Q: What is the target?

A: It is a mobilization protein, possibly just one domain of it, and the binder is a nanobody.

Q: The target sequence is: MSQSRHPDARIEELTAKKAQLDAQIAALDARRRLAQKKDEDRLKWLLGTLVFDRLSAEPALQSIVRRDLPDRLTQRDRDRGLWQILFPDTQEDRS

The starting nanobody is: DVQLVESGGGLVQPGGSLRLSCAASESISSVLSMAWYRQGPGEQRELVAVIVREVLGMYADSVKGRFTISRDNAKNMVYLLMSNLRPEDTAVYYCNRASGGPWGQGTQVTVSS

The two are predicted to dock like this:
Amino acid sequence: MSQSRHPDARIEELTAKKAQLDAQIAALDARRRLAQKKDEDRLKWLLGTLVFDRLSAEPALQSIVRRDLPDRLTQRDRDRGLWQILFPDTQEDRS
Amino acid sequence: DVQLVESGGGLVQPGGSLRLSCAASESISSVLSMAWYRQGPGEQRELVAVIVREVLGMYADSVKGRFTISRDNAKNMVYLLMSNLRPEDTAVYYCNRASGGPWGQGTQVTVSS
Repeated sequence: MSQSRHPDARIEELTAKKAQLDAQIAALDARRRLAQKKDEDRLKWLLGTLVFDRLSAEPALQSIVRRDLPDRLTQRDRDRGLWQILFPDTQEDRS
Repeated sequence: DVQLVESGGGLVQPGGSLRLSCAASESISSVLSMAWYRQGPGEQRELVAVIVREVLGMYADSVKGRFTISRDNAKNMVYLLMSNLRPEDTAVYYCNRASGGPWGQGTQVTVSS
């Protein structure tokens, strides 16, 4: 009759394999999130620079930004002068 | 029409620094954003940095942390301070409005050992 493995040794082996697979999954997920963040940042760069380029020359774009930007600004953003960077010597529309 | 003249390029070793200058023929104080572009050998011209007013600099990922854009509206000048230069930064550099427009001759930057 041949031998059998001790149950504790088998459980330890399977636990180690599970931990290894869990670590591989976490590493792949982290890489996926990093790639998604890079794509998001690239789109923000492209869209943001396009808006800055067009803002002074396009009244329709100015109207949209003046209307909608105040709802997105925090008080800290206002204290830092972010509105005045875009629209010097003007006030937000707060109606 | 605003004419723009770039200068300050040259040959530099990897890790070196250069400061590019751009002189505008007319006042740029009313222009919201100014930019530096570059075009490497066989490549399309790409946007490298944008300055909004004299305050907010924005950068392509490839140069972030190494390049600094600035402008002096009183002198009608735009600058690009380039540090820790790499061979892949080799290009003709152009300044313009962020919308583009007529291009100057640019200034050649060559990073080579």

Where is the site?

A: It is mostly helical, spanning target W45 to Q62 and I85 to P88. Numbering runs sequentially along each chain, not by an antibody scheme, and mutations always refer to the binder. All structures and outcomes here are predictions, not measurements.

Q: The first round is S33Y/Y59D. S33 in CDR1 grazes target F52 and D53, and Y59 in CDR2 grazes target W45. What happens?

A: The pair scores far below the parent sequence, the best design so far, and is dropped. No reliable binding pose emerges. Tyrosine may crowd position 33, but the two mutations cannot be separated.

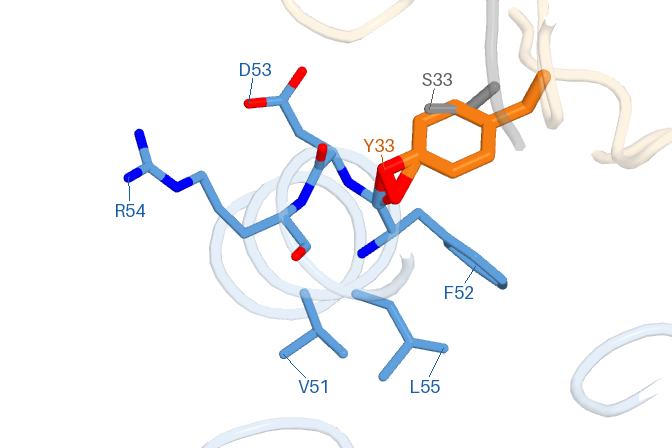
S33Y near target F52 and D53, with the old side chain gray, the new one orange and target residues blue. In every panel, a dashed line is a polar contact in that particular model; only those that persist from model to model count as bonds in the text.

Q: What about L32I, where CDR1's leucine rests against target F52 and L55?

A: It scores level with the parent sequence, which stays. Isoleucine keeps target L55 and trades F52 for S56, apparently an even exchange.

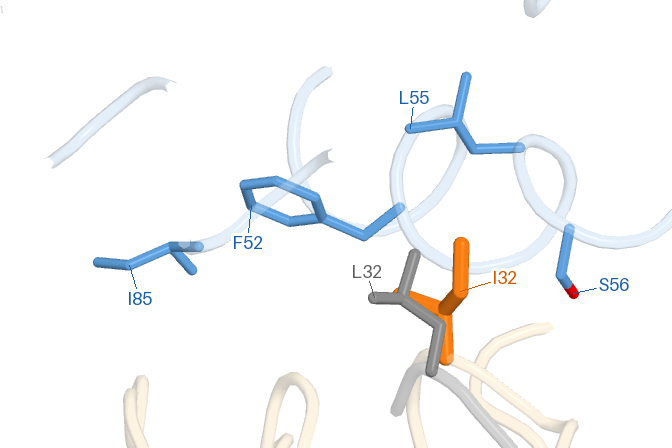
L32I with target F52, L55 and S56.

Q: G100 in CDR3 has no stable target contact. How does G100R fare?

A: It scores above the parent sequence and replaces it. Arginine finds no stable contact either, while binder A60 loses target W45 and binder S99 loses its backbone hydrogen bond to target D53. The contacts do not explain the gain.

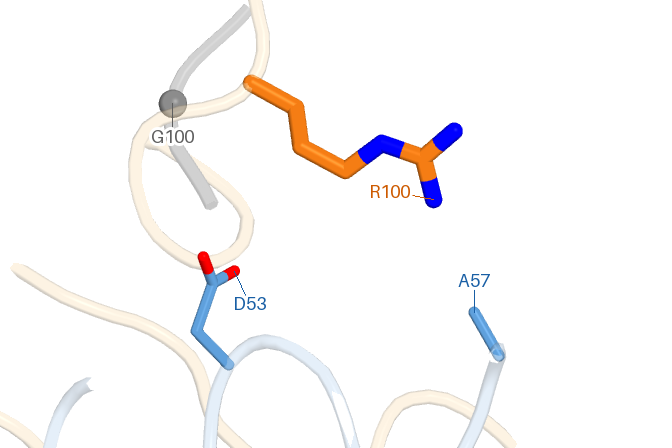
G100R with target D53 and A57.

Q: V50 in CDR2 leans on target T49. What does V50A do?

A: The design scores about the same, and valine stays. Alanine hardly reaches the threonine, so that contact probably contributes little.

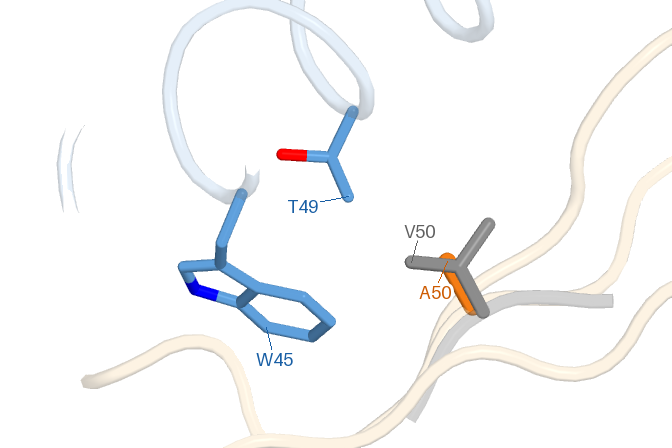
V50A with target W45 and T49.

Q: And V52T/Y59L? Binder V52 sits against target F52, and Y59 skims target W45.

A: This scores far below the parent sequence and is discarded, with no dependable pose. A hydroxyl may suit the phenyl ring poorly, or binder Y59, replaced in both failed pairs, may support the nanobody's structure.

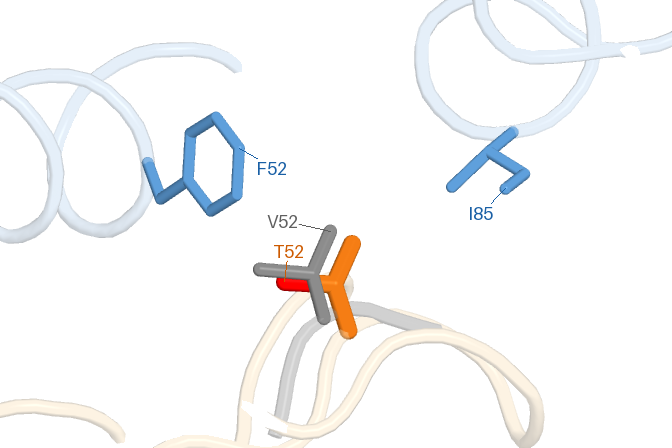
V52T with target F52 and I85.

Q: S99 in CDR3 hydrogen-bonds to target D53. What comes of S99H?

A: It scores on a par with the parent sequence and is not kept. Histidine bonds to the aspartate through a backbone hydrogen bond, which may compensate.

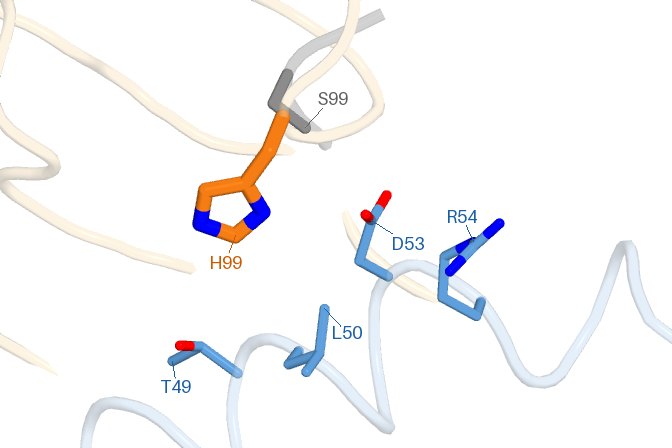
S99H with target D53 and R54.

Q: How about L32I/V52L? Both original residues touch target F52, and L32 also touches target L55.

A: Together they score above the parent sequence, and both carry forward. Binder I32 contacts target L55 and S56, with a backbone hydrogen bond to S56. Binder L52 spans target F52 and I85, and binder S99 regains its backbone bond. L32I alone was neutral earlier, so leucine's longer reach across the hydrophobic patch plausibly helps, though V52L is not tested alone.

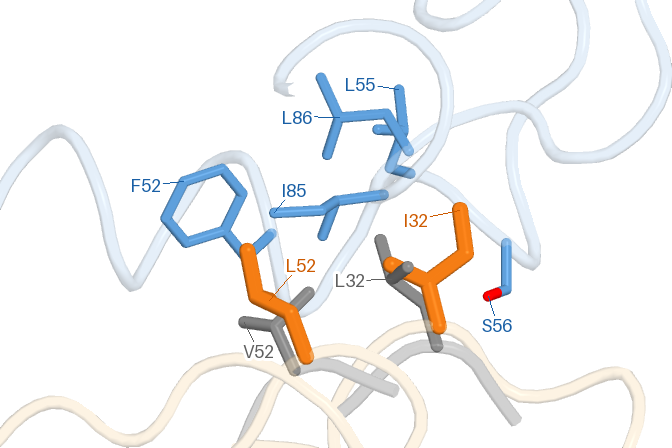
L32I/V52L with target F52, L55, S56 and I85.

Q: R97 in CDR3 only brushes target D53. What does R97W give?

A: It scores above the parent sequence and is adopted. Tryptophan merely grazes target D53 and S56, but binder A98 gains a backbone hydrogen bond to target R54. Binder I32 loses packing on target S56, and binder S33 a hydrogen bond to the target F52 backbone. The benefit may come indirectly, from a shifted loop.

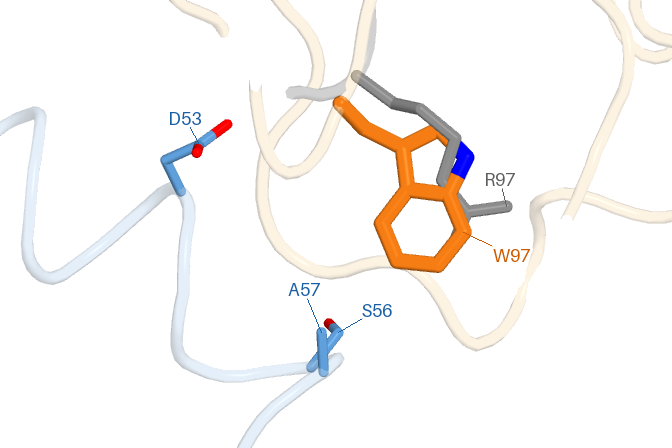
R97W with target D53, S56 and A57.

Q: And V31I, at a CDR1 residue in slight contact with target S56?

A: It scores much the same, so V31 remains. Isoleucine is just as peripheral, and its extra carbon seems to find nothing to fill.

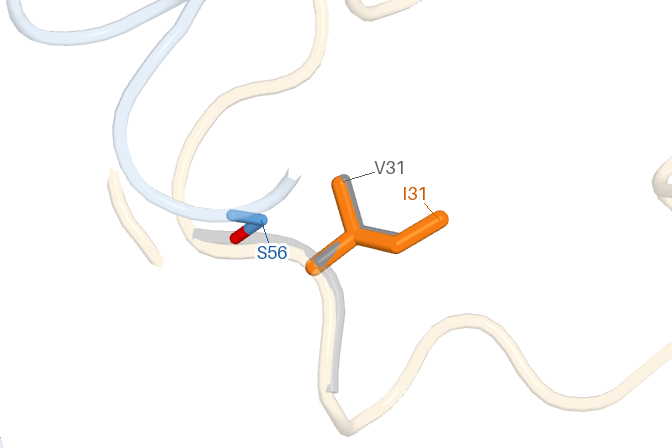
V31I with target S56.

Q: A98 makes backbone hydrogen bonds to target D53 and R54. What happens with A98Y?

A: The mutant scores above the parent sequence and takes its place. Tyrosine lies against target R54, A57 and E58 and hydrogen-bonds to E58, while binder W97 settles onto target A57. A broad ring with a polar tip likely suits this mixture of hydrocarbon and charge.

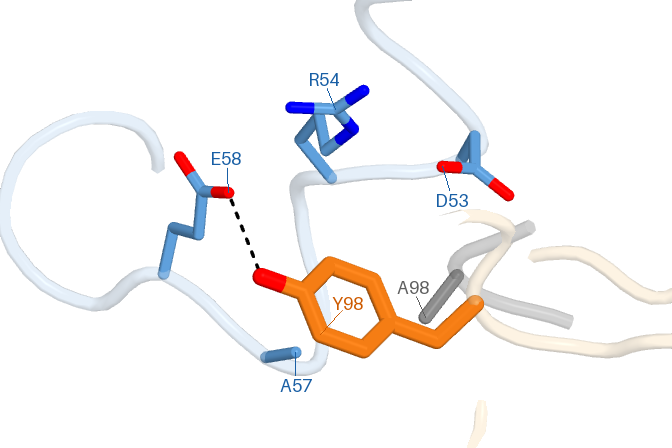
A98Y with target R54, A57 and E58.

Q: What if Y98G removes that ring from target R54, A57 and E58?

A: It scores below the parent sequence, so tyrosine stays. Glycine offers only a backbone hydrogen bond to target D53, and binder W97 leaves target A57. The ring appears to support its neighbor as well as covering the target.

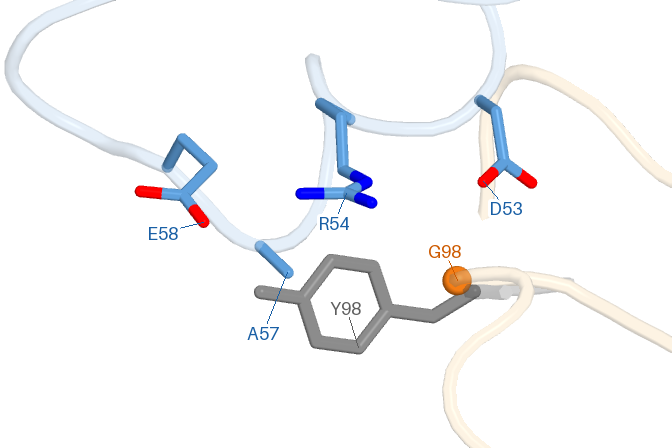
Y98G with target D53, R54, A57 and E58.

Q: Now L52I/Y98G. L52 bridges target F52 and I85, and Y98 covers target R54, A57 and E58. How does that compare?

A: It also scores below the parent sequence and is set aside. Isoleucine preserves both contacts, glycine again bonds only to target D53, and binder W97 and R100 come away from target A57 and R54, respectively. Given Y98G alone, the missing ring is the likely cause.

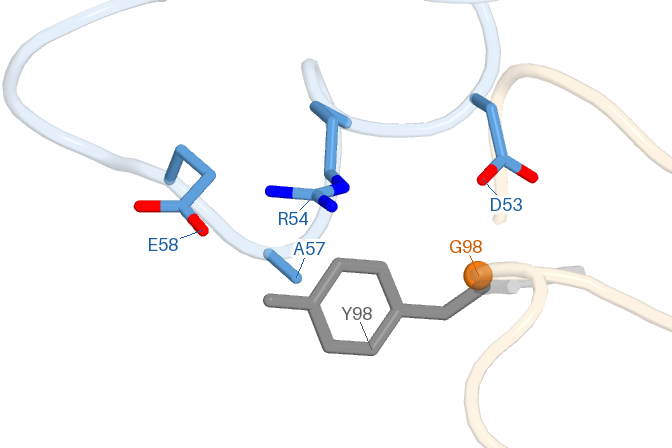
Y98G with target D53, R54, A57 and E58.

Q: What of R53N/Y98L? Binder R53 hydrogen-bonds to the backbone of target I85 and L86 and rests on P88, while Y98 holds target R54, A57 and E58.

A: The combination scores far below the parent sequence and is rejected. Asparagine keeps arginine's contacts, and binder L52 gains target L86. However, L98 has only a backbone bond to target D53, and binder W97 loses target A57. Losing tyrosine probably hurts, but the contacts do not explain so large a drop, and R53N may share the blame.

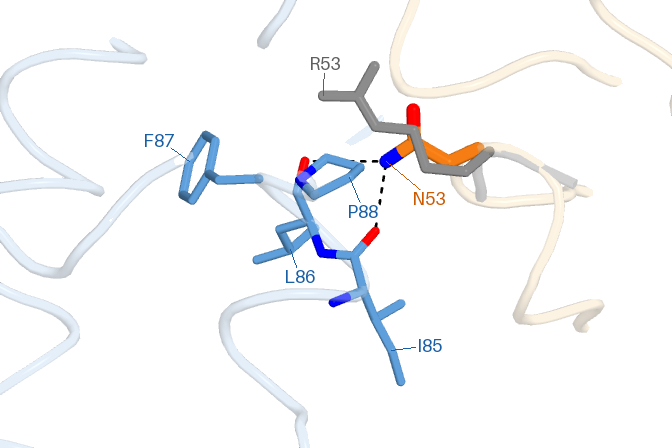
R53N with target I85, L86 and P88.

Q: W97 now lies against target S56 and A57. What does the reversal W97R do?

A: It scores even with the parent sequence, which keeps tryptophan. Arginine just skims target D53. Tryptophan's earlier advantage seems to fade once binder Y98 is present.

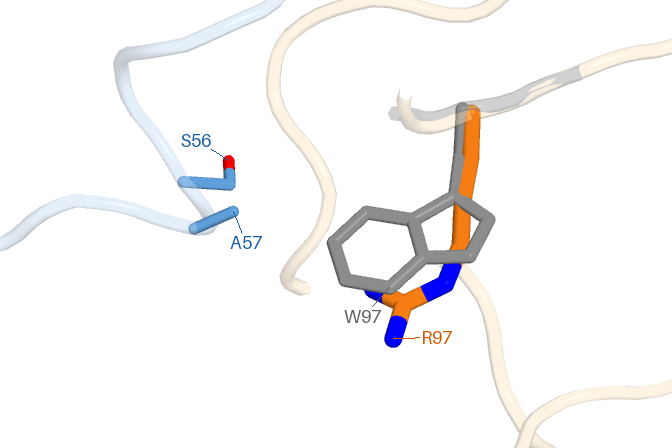
W97R with target S56 and A57.

Q: R100 now forms a salt bridge with target E58 and touches target R54 despite their like charges. And R100K?

A: It scores about equal, and arginine is retained. Lysine reproduces these contacts, suggesting that either long, positive side chain serves.

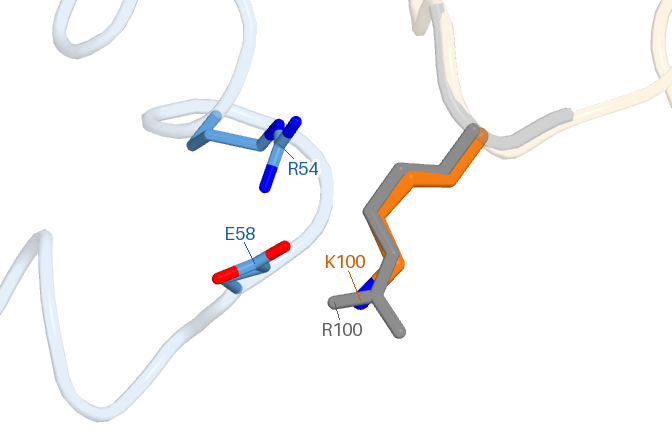
R100K with target R54 and E58.

Q: In S30T/L56M, S30 grazes target S56, while binder L56 has no lasting contact. What results?

A: The design scores level with the parent sequence, and neither mutation is kept. Threonine still grazes target S56, methionine brushes target L82 and I85, and binder S99 gains a hydrogen bond to target R54. These additions seem too marginal to matter.

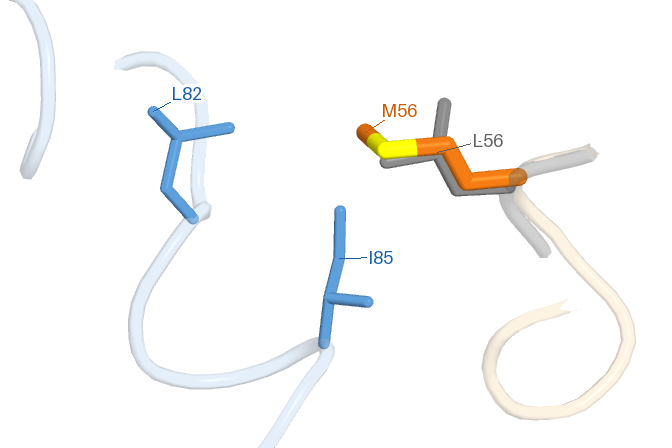
L56M with target L82 and I85.

Q: What about S33K/R53L? S33 now nestles against target F52, and R53 grips the backbone of target I85 and L86 beside P88.

A: This pair scores far below the parent sequence and is abandoned. No credible pose is found. Lysine may be too large, and leucine's side chain cannot donate hydrogen bonds, so either could be responsible.

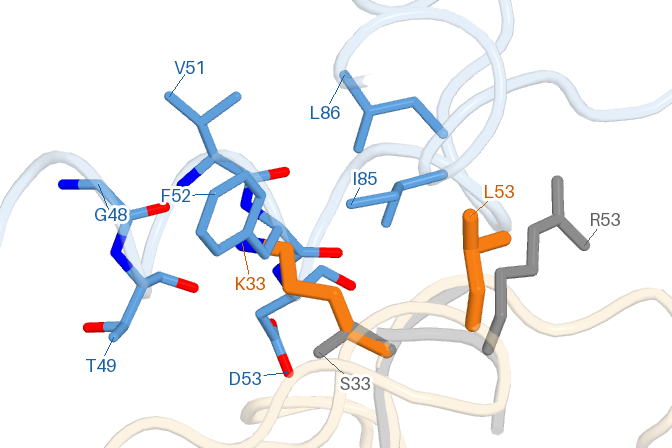
S33K/R53L laid onto the parent sequence's pose, with target F52, D53, I85 and L86.

Q: V55 in CDR2 presses on target I85. How does V55N do?

A: It scores far below the parent sequence, so valine stays. Asparagine holds no stable contact, and binder R100 loses its salt bridge to target E58. A polar amide probably cannot replace hydrophobic packing on isoleucine.

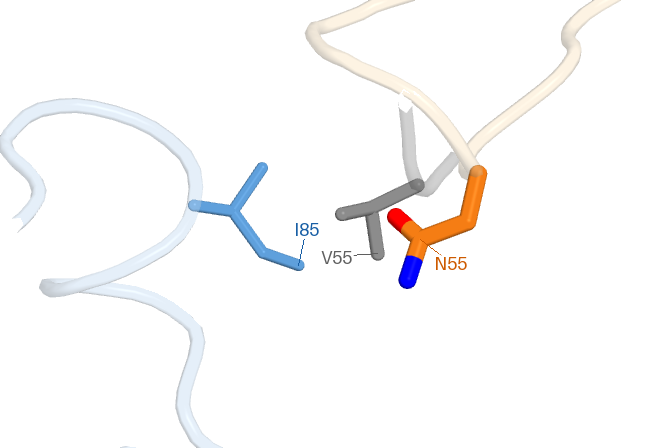
V55N with target I85.

Q: And S33V, replacing the serine against target F52?

A: It scores far below the parent sequence and is not adopted. Valine still touches target F52, but binder W97 loses target A57, and binder Y98 loses target R54 and its hydrogen bond to E58. Extra bulk may push CDR3 off the target, which would also fit the failed pairs containing S33Y and S33K.

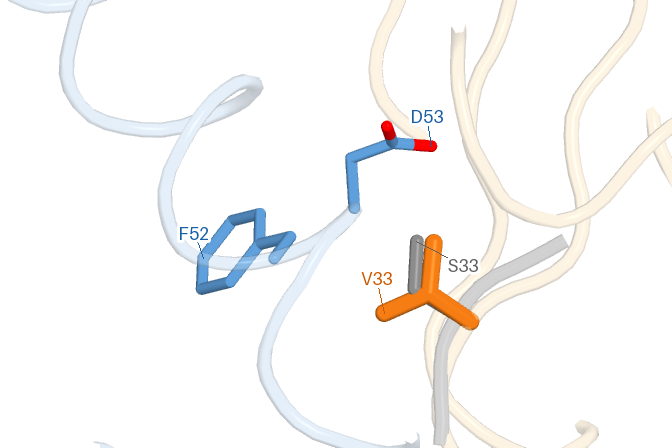
S33V with target F52 and D53.

Q: Which design is best overall?

A: The one carrying L32I/V52L/R97W/A98Y/G100R. It scores far above the start, with moderate confidence in its predicted interface.

Its sequence is: DVQLVESGGGLVQPGGSLRLSCAASESISSVISMAWYRQGPGEQRELVAVILREVLGMYADSVKGRFTISRDNAKNMVYLLMSNLRPEDTAVYYCNWYSRGPWGQGTQVTVSS

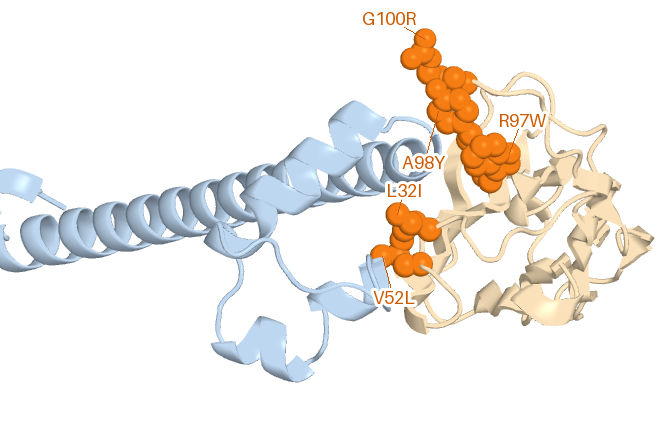
The whole final complex, with the target pale blue, the binder pale orange and side chains that differ from the start as orange spheres.

Q: What does this target want from a binder?

A: The predictions favor hydrophobic cover for target F52, L55 and I85, supplied by binder I32, L52 and V55, with a small serine at 33. Binder L47 and M58 cover target W45, though neither is varied. Binder R53 donates hydrogen bonds to the backbone of target I85 and L86, but its contribution is not isolated.

At target R54, A57 and E58, they favor binder Y98, with arginine or lysine at 100 and a hydrogen bond from 99 to target D53. Binder positions 30, 31, 50 and 56 tolerate the modest changes tried, and 97 accepts arginine once Y98 is present. The predictions argue against enlarging binder S33, making V55 polar or removing the Y98 ring, and suggest caution in replacing R53 or Y59.